Interviewer: The target is an N-acetylglutamate synthase-like GNAT family acetyltransferase from Kaistia.

Target sequence: MEIEFSDFDHYARTVAAYYGLSGIAIRNATKADFPRLAEMQVGALCATGRDIYGAGKIKRYVERHLRQTLHLCSLPTFFVATKGNEVIGSGGWSRIPTAQGRELPCAVCFYVDPRFARRGVGRSLLAITETSARKSRVGILSAFAPLHGADLFRSSGYSASDILPLDLGDDYSMDLLVMRKRLTA

Starting minibinder: MRTLDDKFKEAGVEDEEKAHLYKVIANQAKIIADEDKKEGEDASKFEKYADYYAKKAEKYKKKAQ

Modelled complex:
């Protein structure tokens, strides 16, 4: 079935319905979402990442990460999933500068409230993200996924190619899996 | 609705770490409030959020002592 969309909100509701996400809406993030978004992201990271990385790394990663999330709330390419007034997921894409001076389109800041894990929220956010990226003529979408967050991308057709150590200061580092997917029409 | 305190308890987050994490959130809310002021917008909502998270951070900082 071919689906044509003239309105992003309509498309987001259609994707959520297709994955069986009754009562869940997906829309662009705004600055007003930040408190609920920050609590959701910090909670999810603590619930799933502390056993892998330990508290010291998570603490430093959160500080860096929330600055990125605040910036993303000003972009039309970052989305939230909501149930009622609650933010239960986030994700989107942006162009990240590389050392070679080019910009790399990357999937960024994907988090799902653990209560809604494995119910299609992450997949729906990623599907909408990829559609948004395709509309901007992105051919390959990269992700720099912490190890605990890699399964969403792997199960969505991303292939791992490398490990990148992210410097967190004070002799802390966090390994990120470098993953890529070719986006087709 | 589960609060962030509930999520920290379930994850075993220590009081010193809770204090830090709430302070980080408070600082970001303050940035939003300051930008609203510069643009002539109503900053009161994000000032209240920043105060709320700062008080949470102080609560857990004291508990960690």
């Amino acid at each position: 079935m071919e689906i044509e969309f003239s309105d992003f909100d309509h498309y987001a509701r259609t994707v959520a319905a297709y994955y069986g996400l009754s009562g869940i809406a997906i829309r662009n993030a705004t600055k007003a979402d930040f408190p609920r978004l920050a609590e959701m992201q910090v909670g999810a990271l603590c619930a799933t990442g502390r056993d892998i990385y330990g508290a010291g790394k998570i603490k430093r990663y959160v500080e860096r990460h929330l600055r990125q999330t605040l910036h993303l709330c000003s972009l039309p390419t970052f989305f939230v999933a909501t149930k009622g007034n609650e933010v239960i997921g986030s994700g989107g894409w942006s162009r990240i500068p590389t050392a070679q001076g080019r910009e790399l389109p990357c999937a960024v800041c994907f988090y799902v409230d653990p209560r809604f894990a494995r119910r299609g929220v992450g997949r729906s956010l990623l599907a909408i993200t990829e559609t948004s990226a395709r509309k901007s003529r992105v051919g390959i979408l990269s992700a720099f996924a912490p190890l605990h967050g890699a399964d969403l991308f792997r199960s969505s057709g991303y292939s791992a190619s490398d490990i990148l150590p992210l410097d967190l200061g004070d002799d802390y580092s966090m390994d990120l899996l470098v993953m890529r997917k070719r986006l087709t029409a | 609705m589960r609060t962030l305190d509930d999520k920290f308890k379930e994850a075993g987050v220590e009081d010193e770490e809770k204090a830090h994490l709430y302070k980080v959130i408070a600082n970001q809310a303050k940035i939003i409030a300051d930008e609203d002021k510069k643009e002539g917008e109503d900053a009161s909502k994000f000032e209240k959020y920043a105060d709320y998270y700062a008080k949470k951070a102080e609560k857990y900082k004291k508990k960690a002592q």

Designer: All structures and binding changes here are computed predictions, with no measurement to confirm them.

Interviewer: The first trial is A29S, where the binder's Ala29 grazes target Phe34. What happens?

Designer: Predicted affinity decreases sharply, and no reliable pose emerges. A hydroxyl may be unwelcome beside that nonpolar ring.

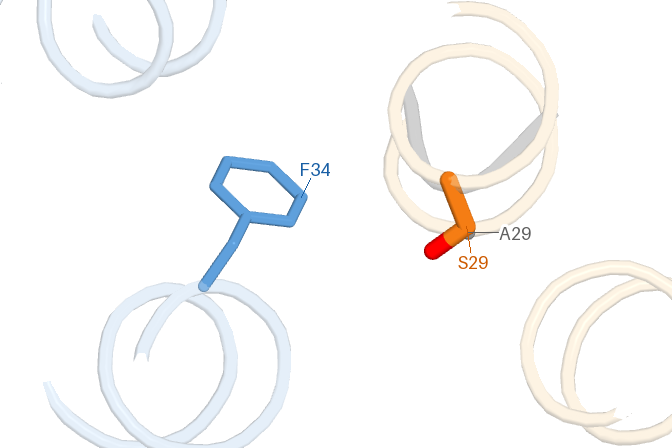
A29S near target Phe34, with the old side chain gray, the new one orange and target residues blue. In every panel, a dashed line is a polar contact in that particular model; the description keeps to bonds found in a majority of the models.

Interviewer: What about L4M, E17Y and I31V? On the target, Leu4 touches Glu39, Glu17 meets Ala55 and forms a salt bridge with Arg50, and Ile31 touches Leu70.

Designer: A large predicted loss, with the binder's placement uncertain. Removing the salt bridge could contribute, but the edits cannot be separated.

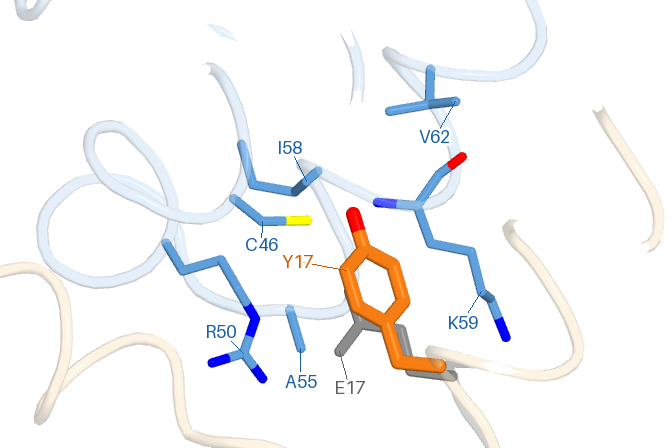
E17Y overlaid on the parent's pose, near target Arg50 and Ala55.

Interviewer: Y49R replaces a ring resting against target Pro35.

Designer: The modelled interface deteriorates badly, leaving no dependable pose. Aromatic rings stack well against proline, and a flexible, charged arginine is probably a poor substitute.

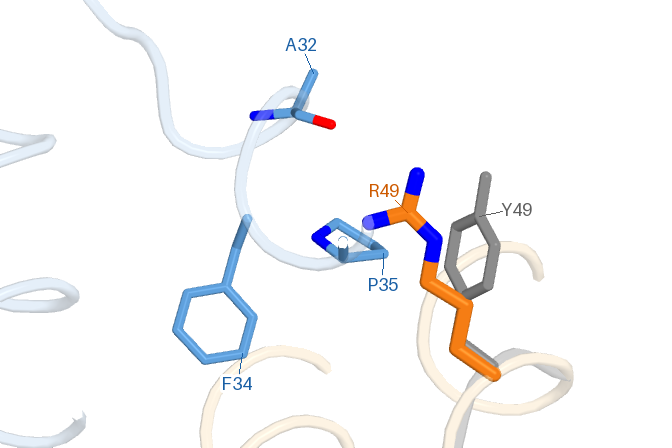
Y49R overlaid on the parent's pose, near target Pro35.

Interviewer: Next come V24A, Q28A and Y49F. Val24 contacts the target's Glu63 and Leu66, Gln28 its Phe34, Leu66 and Arg67, and Tyr49 its Pro35.

Designer: This is a poorer predicted binder. Phe49 keeps its contact, but Ala24 only skims the target and Ala28 retains just Phe34. The alanines probably leave space unfilled.

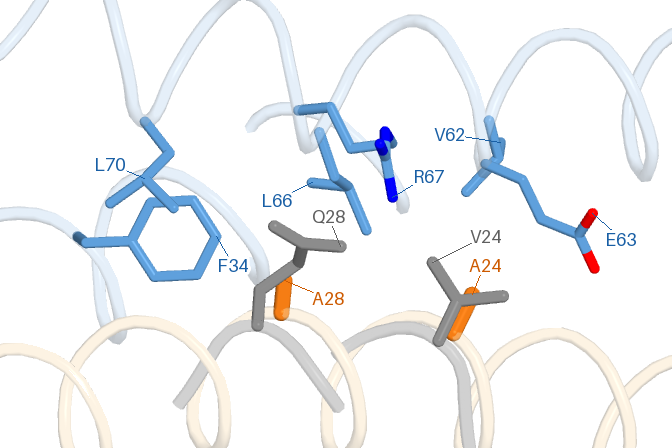
Q28A and V24A near target Phe34, Glu63, Leu66 and Arg67.

Interviewer: And Q28L alone, replacing that glutamine against target Phe34, Leu66 and Arg67?

Designer: Predicted affinity increases, so this becomes the parent. Leu28 keeps those partners and adds target Leu70, from which the binder's Ile31 eases away. Leucine likely suits this largely hydrophobic patch better than a polar amide.

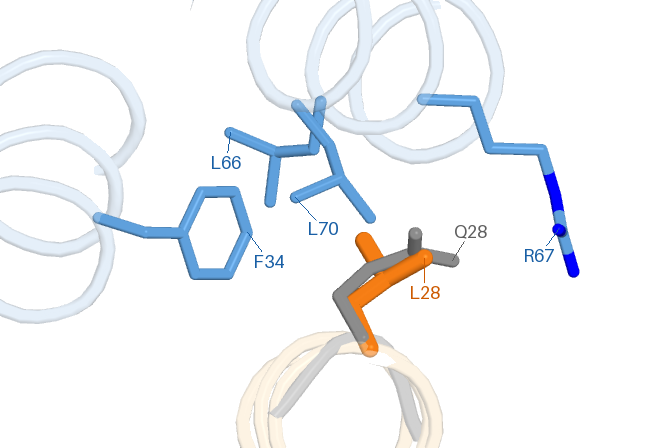
Q28L among target Phe34, Leu66, Arg67 and Leu70.

Interviewer: L4Q changes a leucine that now touches target Glu39 and Val42.

Designer: The predicted loss is large, and the pose is unresolved. Covering Val42 may require a nonpolar side chain.

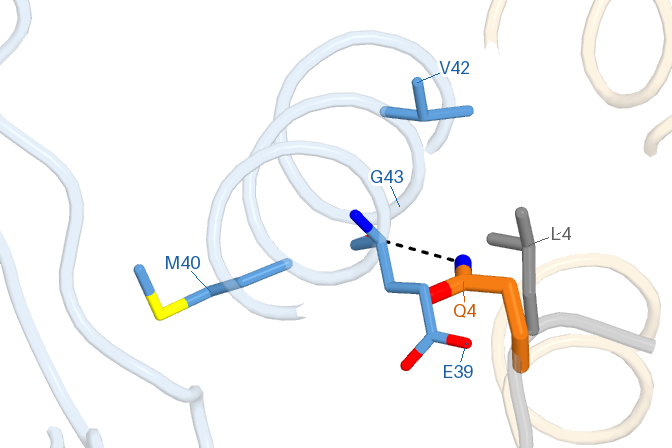
L4Q near target Glu39 and Val42.

Interviewer: How about A11D, L28F and F46Y? Ala11 meets the target's Cys46, Leu28 its Phe34, Leu66, Arg67 and Leu70, and Phe46 its Ala32 and Pro35.

Designer: A much poorer predicted binder, without a trustworthy pose. Added charge at 11, bulk at 28 or a hydroxyl at 46 could each be responsible.

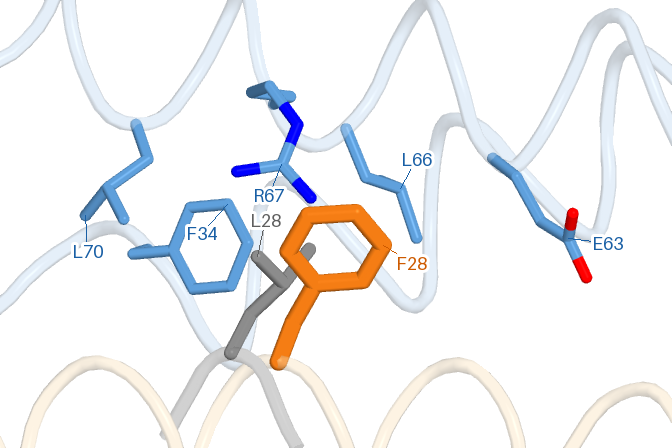
L28F near target Phe34, Leu66, Arg67 and Leu70.

Interviewer: Take V13L, I31Q and Y53V. Val13 contacts target Cys46 and Arg50, while Ile31 brushes target Arg67 and Leu70. Tyr53 lies against target Pro35 and Glu39, hydrogen-bonding to the latter.

Designer: Predicted affinity decreases steeply. Gln31 reaches Leu70, but Leu13 loses Arg50, Val53 has no lasting contact, and the binder's Phe8 leaves Cys46. Losing the tyrosine is a plausible cause, though not an isolated one.

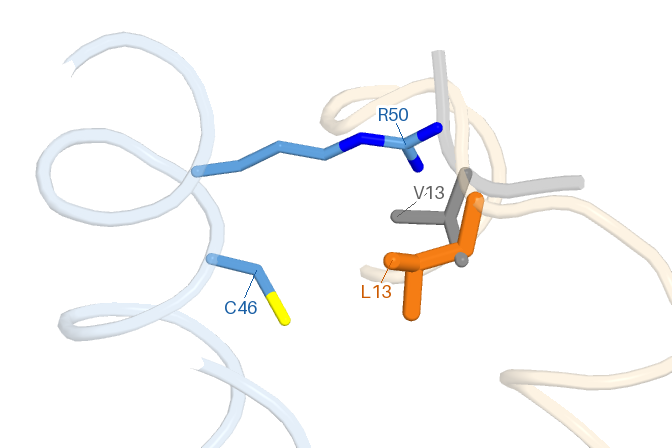
V13L beside target Cys46 and Arg50.

Interviewer: Then R2Y, I25M and I32L. Arg2 lies against the target's Arg115, Ile25 against its Ala38, and Ile32 against its Lys31, Phe34 and Leu70.

Designer: The modelled interface improves, and all three carry forward. Tyr2 and Leu32 keep the same partners, while Met25 also reaches target Glu39. Relief of arginine–arginine repulsion and methionine's longer reach may both help.

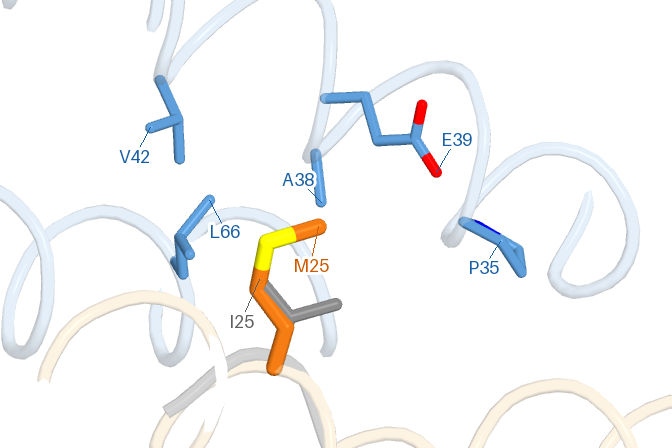
I25M near target Ala38 and Glu39.

Interviewer: What does L4N do to the leucine against target Glu39 and Val42?

Designer: It brings a heavy predicted loss and no settled pose. As with glutamine, a polar amide seems unable to replace leucine's hydrophobic contact.

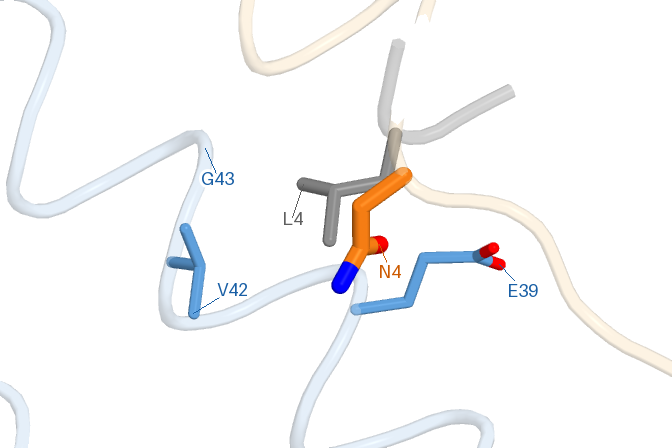
L4N near target Glu39 and Val42.

Interviewer: Consider Y2F, K7Q, M25I and E35V. Tyr2 touches target Arg115, and Met25 target Ala38 and Glu39. Lys7 contacts target Gly43 and forms a salt bridge with Asp113, close to Arg115. Glu35 pairs with target Lys31.

Designer: The modelled interface deteriorates greatly. Phe2 keeps Arg115 and Gln7 keeps Gly43, but both salt bridges vanish and Ile25 loses Glu39. The missing charge pairs may explain much of it.

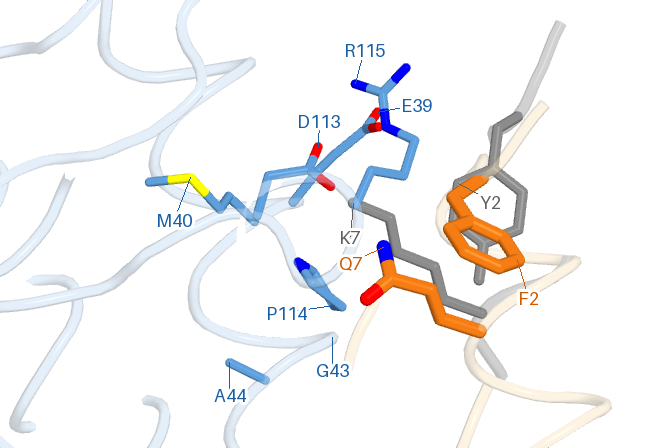
K7Q and Y2F near target Gly43, Asp113 and Arg115.

Interviewer: And V13E, V24T, L28Q and Y53M? On the target, Val13 touches Cys46, Val24 touches Glu63, Leu28 covers the Phe34 patch, and Tyr53 hydrogen-bonds to Glu39.

Designer: Predicted affinity decreases drastically, with no credible placement. Three nonpolar contacts turn polar and the tyrosine's hydroxyl disappears, so no single edit can be blamed.

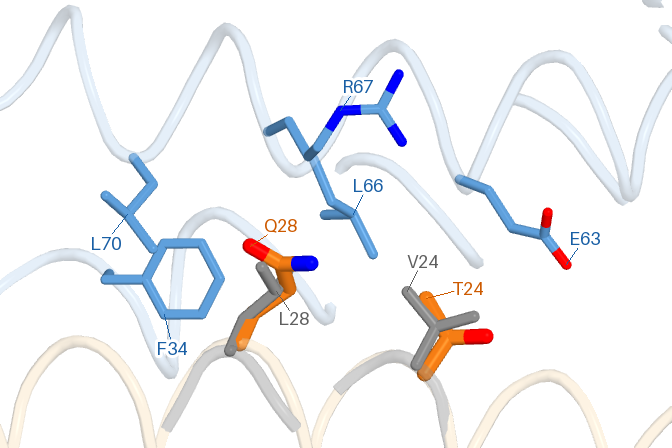
L28Q and V24T near target Phe34, Glu63, Leu66 and Leu70.

Interviewer: D51N alters a binder residue with no stable target contact.

Designer: Predicted affinity is essentially unchanged, and the parent stays. Asn51 also remains clear of the target. A hydrogen bond appears between binder His20 and target Glu63, without evident benefit.

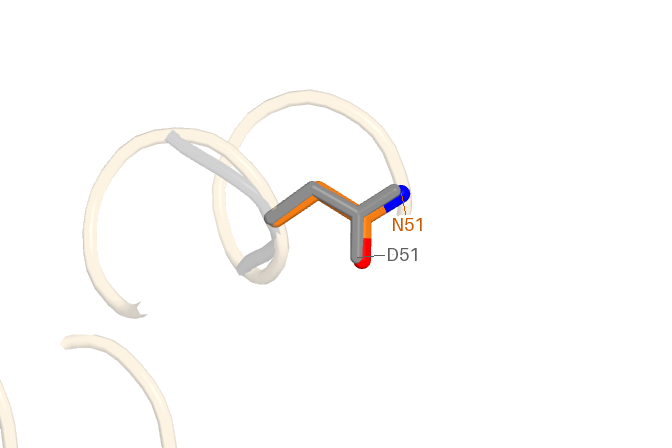
D51N, with no target residue close enough to draw.

Interviewer: What of H20Y, L21E, V24L and E35Q? His20, Leu21 and Val24 touch the target's Lys59, Val62 and Glu63 respectively, and Glu35 pairs with its Lys31.

Designer: The result is a far poorer predicted binder whose position is uncertain. Burying a charge against Val62 could be costly, although the other edits may contribute.

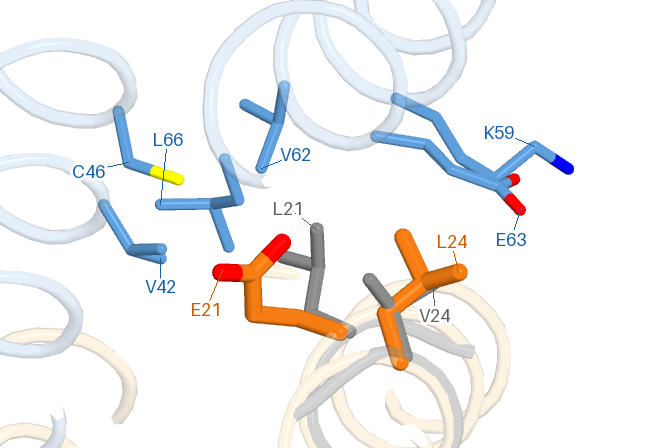
L21E and V24L overlaid on the parent's pose, near target Val62 and Glu63.

Interviewer: Now Y2R, V24A and M25I. Tyr2 meets the target's Arg115, Val24 its Glu63, and Met25 its Ala38 and Glu39.

Designer: A large predicted loss. Arg2 again puts positive charge beside Arg115, Ala24 hardly reaches the target, and Ile25 gives up Glu39. Repulsion and looser packing probably combine.

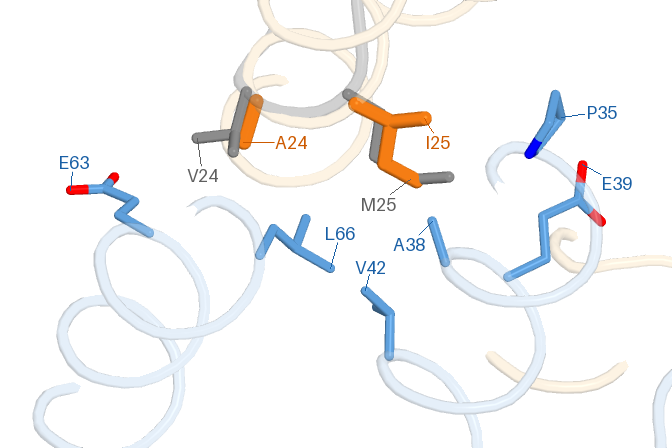
M25I and V24A near target Ala38, Glu39, Glu63 and Leu66.

Interviewer: Y52K replaces a tyrosine that makes no consistent target contact.

Designer: Predicted affinity holds about level, so the edit is not kept. Lys52 forms a salt bridge with target Glu39, but such a pair may barely repay the cost of displacing water.

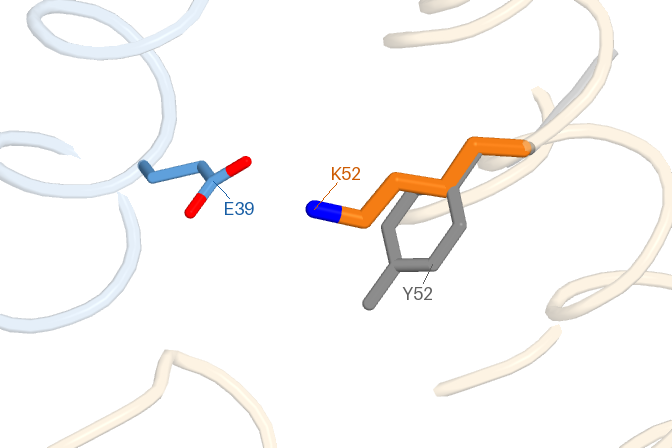
Y52K near target Glu39.

Interviewer: What about L21F, A29V, K48R and A50Y? Leu21 touches target Val62, while Ala29, Lys48 and Ala50 have no persistent target contact in the parent.

Designer: A predicted gain, and all four are kept. Phe21 spans target Val42, Cys46, Lys59 and Val62, and Val29 meets target Phe34 and Pro35. The binder's His20 gains a hydrogen bond to the Lys59 backbone, while its Arg48 and Tyr50 stay off the target. Fuller hydrophobic packing at 21 and 29 is the likeliest reason, though neither edit is tested alone.

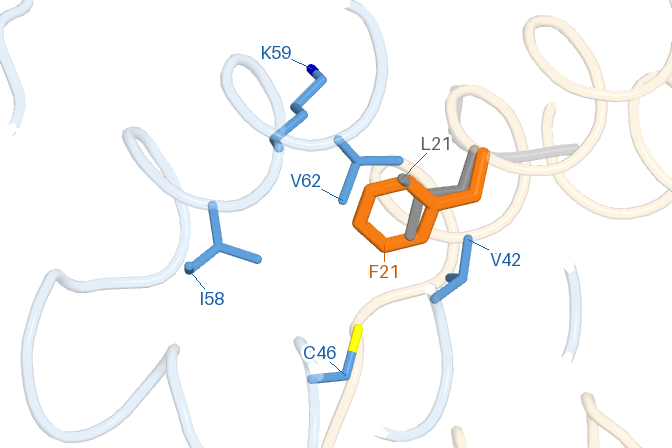
L21F among target Val42, Cys46, Lys59 and Val62.

Interviewer: Which design is best overall?

Designer: That one, carrying R2Y, L21F, I25M, Q28L, A29V, I32L, K48R and A50Y. It is a far better predicted binder than the start, with a confidently modelled interface.

Final sequence: MYTLDDKFKEAGVEDEEKAHFYKVMANLVKILADEDKKEGEDASKFERYYDYYAKKAEKYKKKAQ

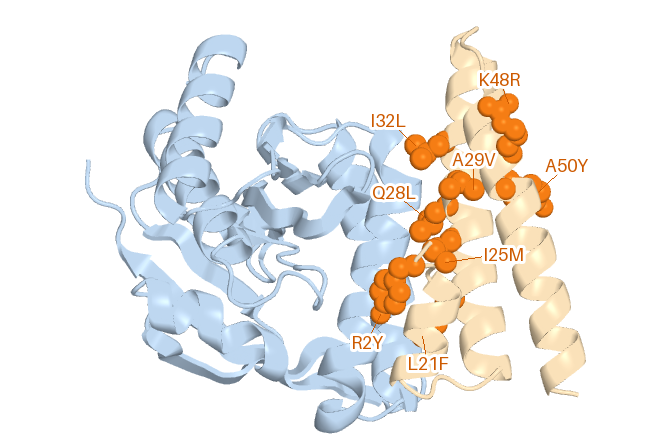
The final complex, with the target pale blue, the binder pale orange and side chains that differ from the start as orange spheres.

Interviewer: What does this target want from a binder?

Designer: The predictions favor a nonpolar face on the binder's second helix. Leu28, Val29 and Leu32 cover the target's Phe34 region, while Phe21, Val24 and Met25 extend the contact toward its Val62, Glu63 and Ala38. Only leucine at 28 has its benefit shown by a single edit.

On either side, the favored design keeps Leu4 and Phe8 against target Val42, and aromatic rings at 46, 49 and 53 around target Pro35, with Tyr53 hydrogen-bonding to Glu39. Binder Lys7, Glu17 and Glu35 pair with target Asp113, Arg50 and Lys31 respectively, and Tyr2 offers an uncharged partner for target Arg115.

The clearest things to avoid are polar amides at 4, serine at 29 and arginine at 49. Combined edits also suggest caution about shrinking Val24, removing Tyr53 or breaking the existing salt bridges, while the charge changes at 51 and 52 offer no predicted gain.